# Reviewing a nanobody against a DUF7508 domain

The target is a DUF7508 domain-containing protein from candidate-phyla bacteria: MPIEGEWKKLDEQHIRMVPDFPGVYELGDILQEVIYIGKSDRLPQTLMKLLDRDDPCLRNAEFFRYKPVRDVDSEYNALIEEFKSEQGRLPRCNS

The starting binder is a 113-residue nanobody (VHH): QVQLVESGGGLVQPGRSLRLSCAASGYTSRHSLSAWYRQAPGKQRELVASIFFYDYTSYADSVKGRFTISRDNGKNTVYLQMNSLKPEDTAVYYCNVGGSDYWGQGTQVTVSS

Backbone model:
Amino acid sequence: MPIEGEWKKLDEQHIRMVPDFPGVYELGDILQEVIYIGKSDRLPQTLMKLLDRDDPCLRNAEFFRYKPVRDVDSEYNALIEEFKSEQGRLPRCNS
Amino acid sequence: QVQLVESGGGLVQPGRSLRLSCAASGYTSRHSLSAWYRQAPGKQRELVASIFFYDYTSYADSVKGRFTISRDNGKNTVYLQMNSLKPEDTAVYYCNVGGSDYWGQGTQVTVSS
Repeated sequence: MPIEGEWKKLDEQHIRMVPDFPGVYELGDILQEVIYIGKSDRLPQTLMKLLDRDDPCLRNAEFFRYKPVRDVDSEYNALIEEFKSEQGRLPRCNS
Repeated sequence: QVQLVESGGGLVQPGRSLRLSCAASGYTSRHSLSAWYRQAPGKQRELVASIFFYDYTSYADSVKGRFTISRDNGKNTVYLQMNSLKPEDTAVYYCNVGGSDYWGQGTQVTVSS
């Protein structure tokens, strides 16, 4: 059950268009392969902070997609378990 | 295919009201997330209001208290009630469903002082 929707470029312009709700998100590399699964109480604020991070793993993030949800923990756990079921591991930046 | 048709724009004096409508057809008309954006000349498109599932709503600070987003459950239509309009609200208004990259033609709102 990946997040529905198109990958958006991970930049300030696209993050400013994200509605201010709690939710889950995925970060993708230049090949749009998922490298990180995250959760947030305020999606645009969390994503904006990612632009300022100097994390060596997350530097490869070029795209994001998101899903507003009411139960952030449940949806986050579902995304993680689905990724593990499909790939046999966590996303490389989650470990 | 997603089809989005915005309507209800016009030329109004400051302090007046307008109600915008967004008709969405097909499967996407039942998306849990709908939003209104606007784009003024020479500016980037900005988020104005959004509605999620059971009437969870969020608004840009510049319109909070003046604009109300709502949904007609029976017709899959999203509305934006715009009260106390100001010249700075002048823009083309677009609706969006599900965060899609597909955009309609929008509806022009002009508030002339």

Numbering is sequential along each chain and follows no antibody scheme. Every effect reported here rests on a structure prediction model's assessment of the interface, so neither structures nor outcomes are measured.

The starting site combines the target's loop residues P19, F21, V69 and R70 with P68 on a strand. The binder covers them with L33 from CDR1 and S50, F52, F53, Y56 and S58 from CDR2. Framework residues Y37 and W103 lie against the target's helical M17, while CDR3 reaches its E6 and K8. Each variant is built on and compared with the baseline, the best design so far.

## Y54->F and Y102->G

Together, Y54->F in CDR2 and Y102->G in CDR3 are predicted to diminish binding. Y54 only grazes the target's R70 and Y102 has no stable target contact, yet the model cannot place the variant reliably. The contacts do not explain this loss, and the starting design remains the baseline.

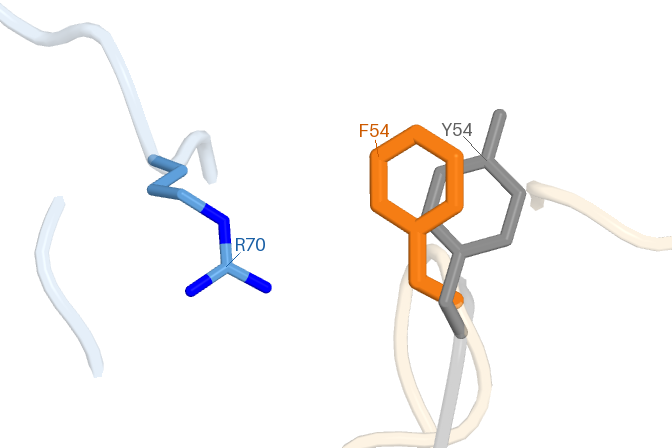
Y54->F beside the target's R70, with the old side chain gray, the new one orange and target residues blue. In every panel, a dashed line is a polar contact in that particular model; the description keeps to bonds found in a majority of the models.

## L33->D

The CDR1 mutation L33->D is computed to be unfavorable. Leucine rests against the target's P19, F21 and P68, whereas aspartate leaves the complex without a dependable pose. These three rings offer a carboxylate little to compensate for shedding water, which probably accounts for the result. L33 stays.

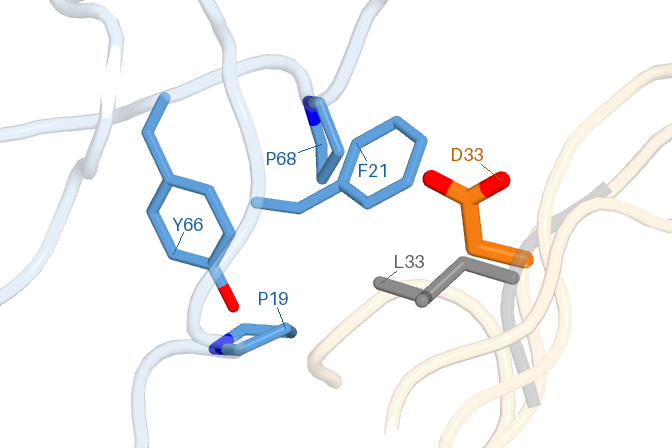
L33->D with the target's P19, F21, Y66 and P68.

## T57->I and G98->Y

The variant carrying T57->I in CDR2 and G98->Y in CDR3 outperforms the baseline in silico. Position 57 brushes the target's F21 either way. G98 has no lasting contact, but Y98 lies against the target's E4, Y66, K67 and P68 and hydrogen-bonds to the Y66 backbone. The binder's G99 loses its backbone hydrogen bond to K8.

Tyrosine's broad ring and capacity for hydrogen bonding suit this stretch of strand, making it the likelier contributor, although it is not tested alone. Both mutations are carried forward.

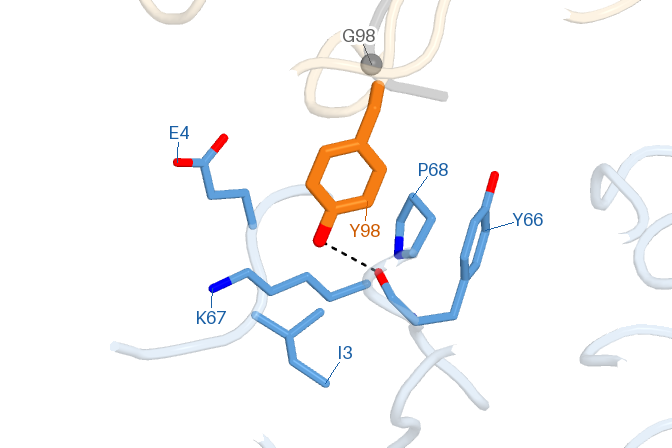
G98->Y among the target's I3, E4, Y66, K67 and P68.

## G99->P

G99->P, in CDR3, is predicted to boost binding. Glycine skims the target's E4 and G5, while proline settles against E4. The neighboring Y98 gains contact with G5, and the binder's S50 loses contact with P19. Proline may help by adding surface and restricting the loop to a shape that fits. P99 joins the baseline.

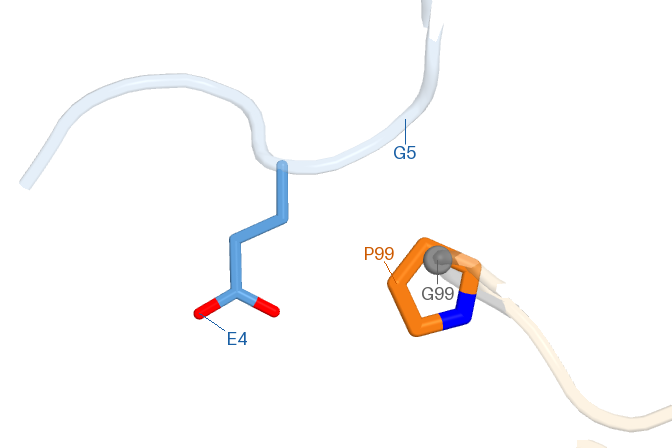
G99->P next to the target's E4 and G5.

## F53->M and P99->K

With F53->M in CDR2 and P99->K in CDR3, the nanobody is much less likely to bind, by the model. F53 had leaned on the target's R70 and P99 on its E4, but the variant has no trustworthy placement. Lysine might seem a natural partner for E4, yet it gives up proline's backbone constraint. The two effects cannot be separated, and neither mutation is kept.

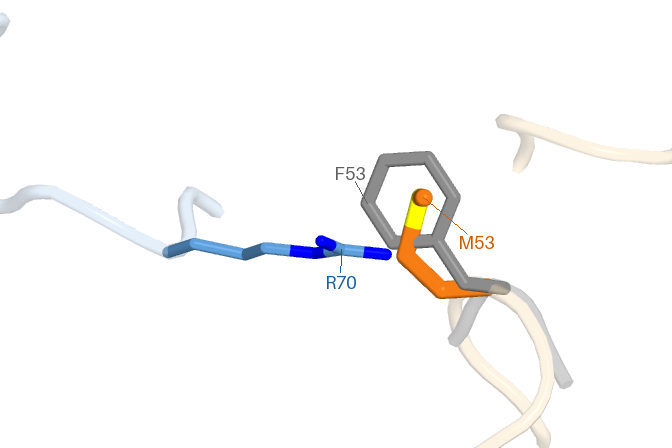
F53->M near the target's R70, with the variant laid onto the earlier design's pose.

## L33->F and I57->M

Combining L33->F in CDR1 with I57->M in CDR2 scores below the baseline. F33 reaches the same target residues as leucine, P19, F21 and P68, while M57 gives up a marginal contact with F21. The binder's S50 and S58 also leave F21 and Y98 leaves G5, although D101 gains a hydrogen bond to the target's E6 backbone. The larger ring at 33 may push its neighbors off the surface. The baseline stands.

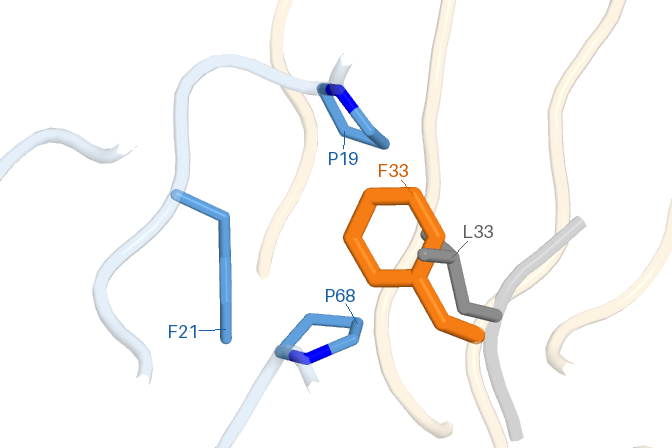
L33->F against the target's P19, F21 and P68.

## S50->Y and P99->F

S50->Y in CDR2 together with P99->F in CDR3 is computed to be strongly unfavorable. The contacts of S50 with the target's F21 and of P99 with its E4 give way to an uncertain pose. Either aromatic ring could crowd a place that held a compact residue, and proline's constraint is again removed. Both mutations are dropped.

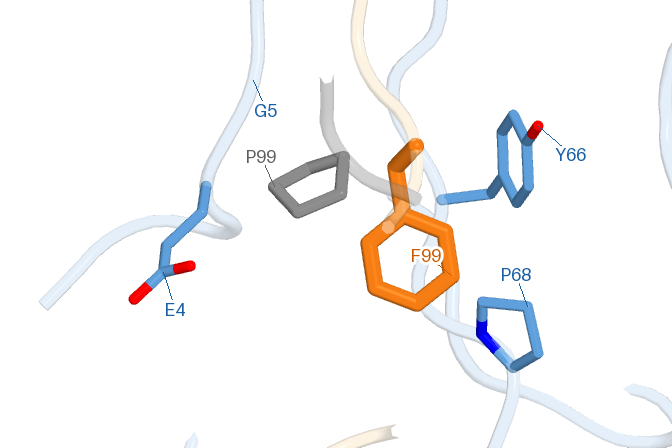
P99->F with the target's E4, G5, Y66 and P68.

## F52->N and Y56->S

The CDR2 pair F52->N and Y56->S underperforms by a wide margin in silico. In the baseline, F52 spans the target's F21, P68 and V69, and Y56 adds cover on F21. With small polar residues at both positions, the model finds no convincing complex, plausibly because so much nonpolar surface is gone. Neither change is retained.

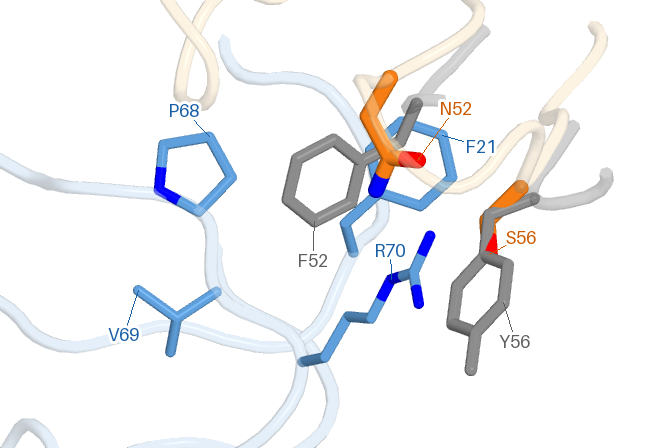
F52->N and Y56->S near the target's F21, P68, V69 and R70, with the variant laid onto the earlier design's pose.

## F52->I and Y98->Q

F52->I in CDR2 and Y98->Q in CDR3 are jointly predicted to diminish binding sharply. I52 keeps the target's F21 but loses P68 and V69. Q98 still touches Y66, but loses G5, K67, P68 and the backbone hydrogen bond. The binder's L33, S50 and S58 all come off F21.

New contacts, from the binder's F53 to F21 and a hydrogen bond from S100 to E4, evidently do not compensate. Smaller side chains seem unable to span what the two rings covered, so F52 and Y98 remain.

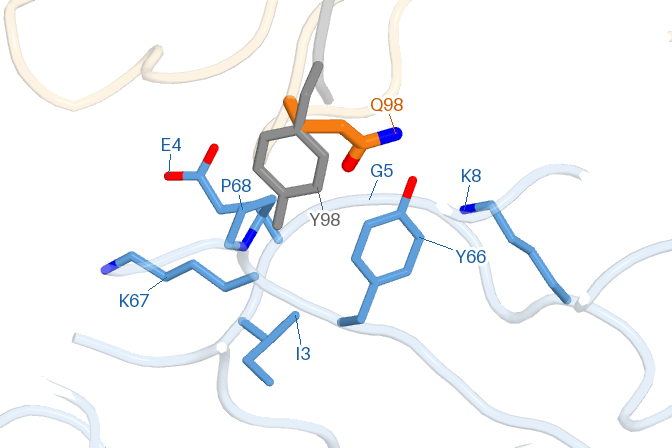
Y98->Q with target residues including E4, G5, Y66, K67 and P68.

## F53->L

On its own, the CDR2 mutation F53->L scores about level with the baseline. Phenylalanine sits against the target's R70 and leucine only just reaches it, suggesting that this contact contributes little. The baseline keeps F53.

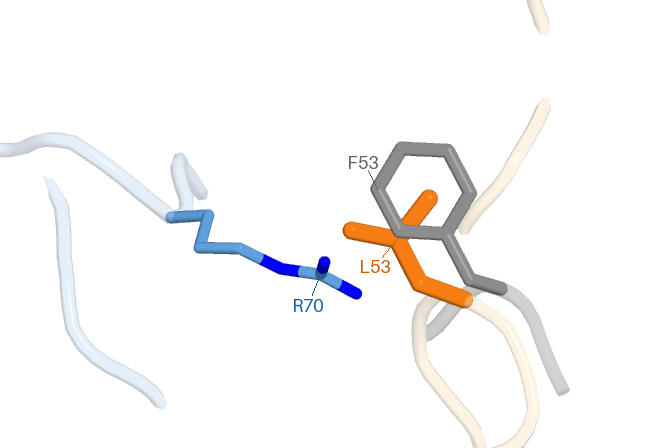
F53->L beside the target's R70.

## F52->E and S58->R

A variant with F52->E and S58->R, both in CDR2, is far less likely to bind, by the model. F52 had covered the target's F21, P68 and V69, and S58 had touched F21. No reliable pose emerges with the replacements. Charged groups are probably a poor match for this nonpolar patch, even with the target's R70 nearby. Both are discarded.

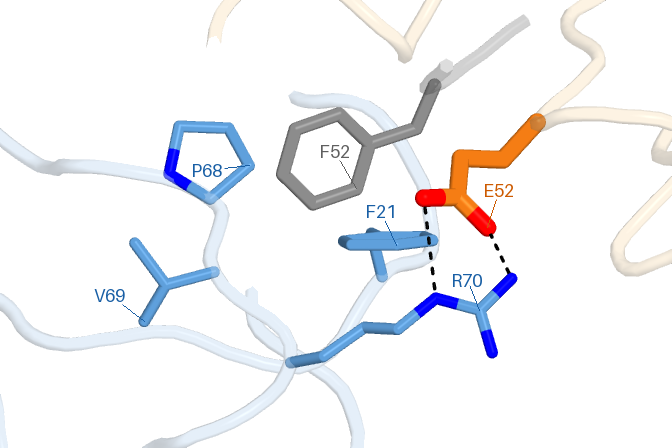
F52->E with the target's F21, P68, V69 and R70.

## F52->Y and F53->P

The adjacent CDR2 mutations F52->Y and F53->P score far below the baseline. The model no longer places the binder with confidence, where F52 had met the target's F21, P68 and V69 and F53 its R70. The added hydroxyl may fit badly, or proline may distort the loop, so this pair does not rule out tyrosine by itself. The baseline is unchanged.

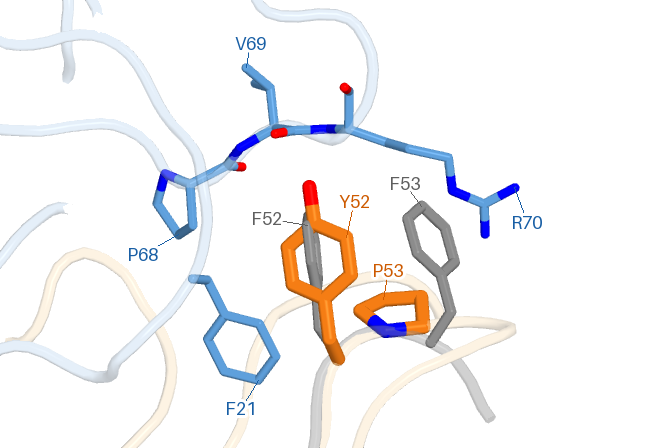
F52->Y and F53->P near the target's F21, P68, V69 and R70.

## L33->V and D101->R

Pairing L33->V in CDR1 with D101->R in CDR3 is computed to be favorable. The smaller valine preserves contact with the target's P19, F21 and P68. D101 had formed a salt bridge with the target's K8 but sat close to the like-charged E6. R101 gives up that bridge and lies against E6, while the binder's F53 slips away from R70.

Relief of repulsion is a plausible cause, though valine may also fit better. Both mutations enter the baseline.

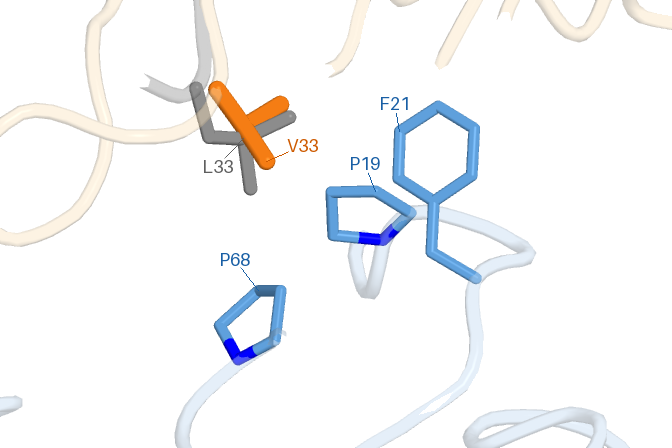
L33->V against the target's P19, F21 and P68.

## V33->L and S58->Y

V33->L in CDR1 with S58->Y in CDR2 underperforms heavily in silico. V33 and S58 both touch the target's F21, and enlarging them leaves the pose undetermined. Since earlier baselines accommodate L33, crowding by the tyrosine is the stronger suspect. V33 and S58 stay.

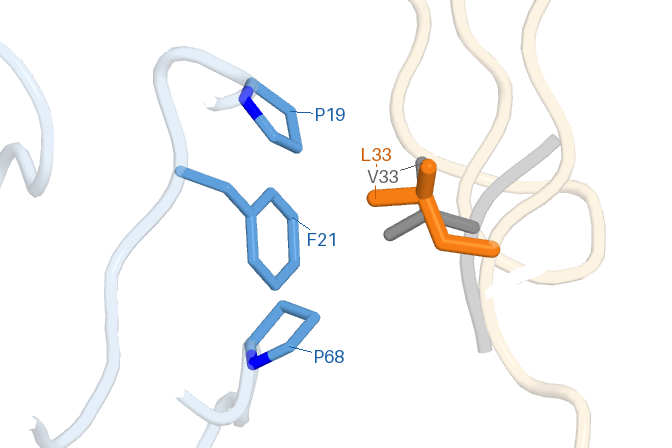
V33->L with the target's P19, F21 and P68.

## F53->L and Y56->M

The CDR2 combination of F53->L and Y56->M is predicted to boost binding. Position 53 has only a glancing contact with the target's R70 before and after. Y56 touches F21, whereas M56 reaches both F21 and P22, perhaps because its flexible nonpolar chain follows the loop more closely. F53->L alone was neutral on an earlier baseline, which points toward methionine as the contributor. Both are carried forward.

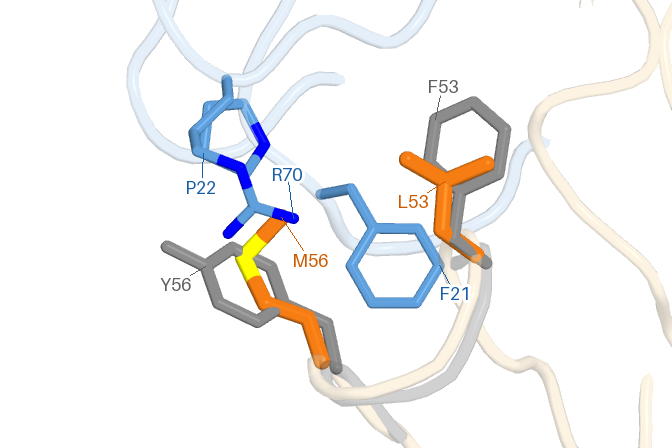
Y56->M and F53->L with the target's F21, P22 and R70.

## S58->Y and R101->D

S58->Y in CDR2 plus R101->D in CDR3 scores well below the baseline, a large drop. Y58 adds the target's D20 to its F21 contact, and framework L47 gains P19. D101 recovers the salt bridge with K8 but is again close to the like-charged E6. Elsewhere, the binder's R30 loses a salt bridge with E4 and Q44 loses a hydrogen bond to Q13.

The tyrosine may shift the binder while aspartate restores repulsion, outweighing the added contacts. Neither mutation is kept.

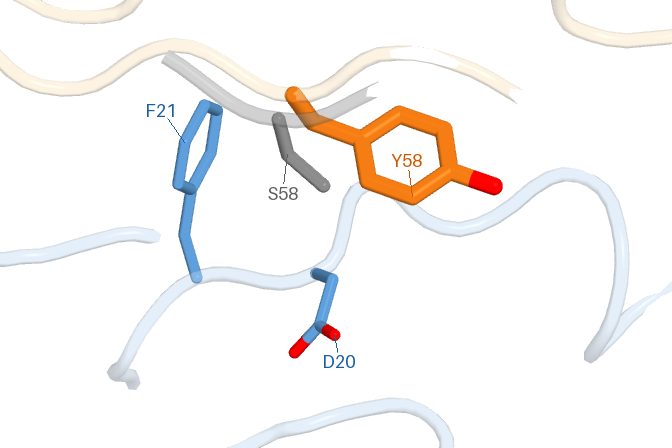
S58->Y beside the target's D20 and F21.

## The resulting design

The best design overall carries L33->V, F53->L, Y56->M, T57->I, G98->Y, G99->P and D101->R. It scores far above the start and has a confidently predicted interface.

Its sequence is: QVQLVESGGGLVQPGRSLRLSCAASGYTSRHSVSAWYRQAPGKQRELVASIFLYDMISYADSVKGRFTISRDNGKNTVYLQMNSLKPEDTAVYYCNVYPSRYWGQGTQVTVSS

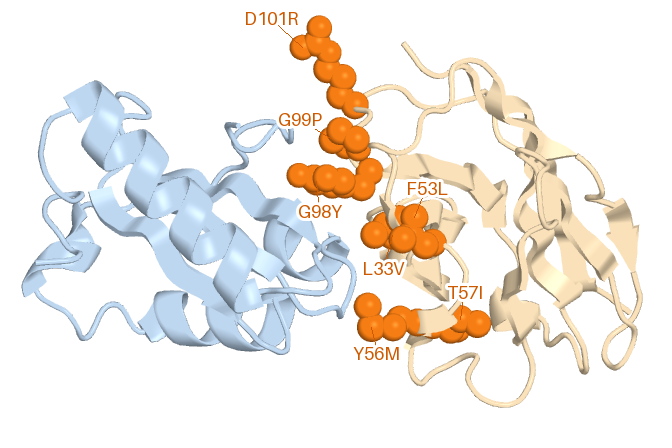
The whole final complex, with the target pale blue, the binder pale orange and side chains that differ from the start as orange spheres.

## What this target wants

The predictions favor close nonpolar cover of the target's P19, F21, P22, P68 and V69. On the binder, that means a modest aliphatic residue at 33, phenylalanine at 52 and methionine at 56, with small serines at 50 and 58. Position 53 accepts leucine or phenylalanine.

In CDR3, the model favors tyrosine at 98 along the target's Y66 to P68, proline at 99 against E4, and arginine at 101 beside E6. The final model also has salt bridges from the binder's R30 to E4 and D55 to R70. Framework residues Y37, R45 and W103 surround the target's M17, and Q44 hydrogen-bonds to Q13, though none of these binder positions is varied.

The predictions argue against charge on the nonpolar patch, bulky residues at 33, 50 or 58, an acid beside E6, and replacing F52, Y98 or P99. Most of this evidence comes from paired mutations, so only the penalty for L33->D, the benefit of G99->P and the neutrality of F53->L rest on single changes.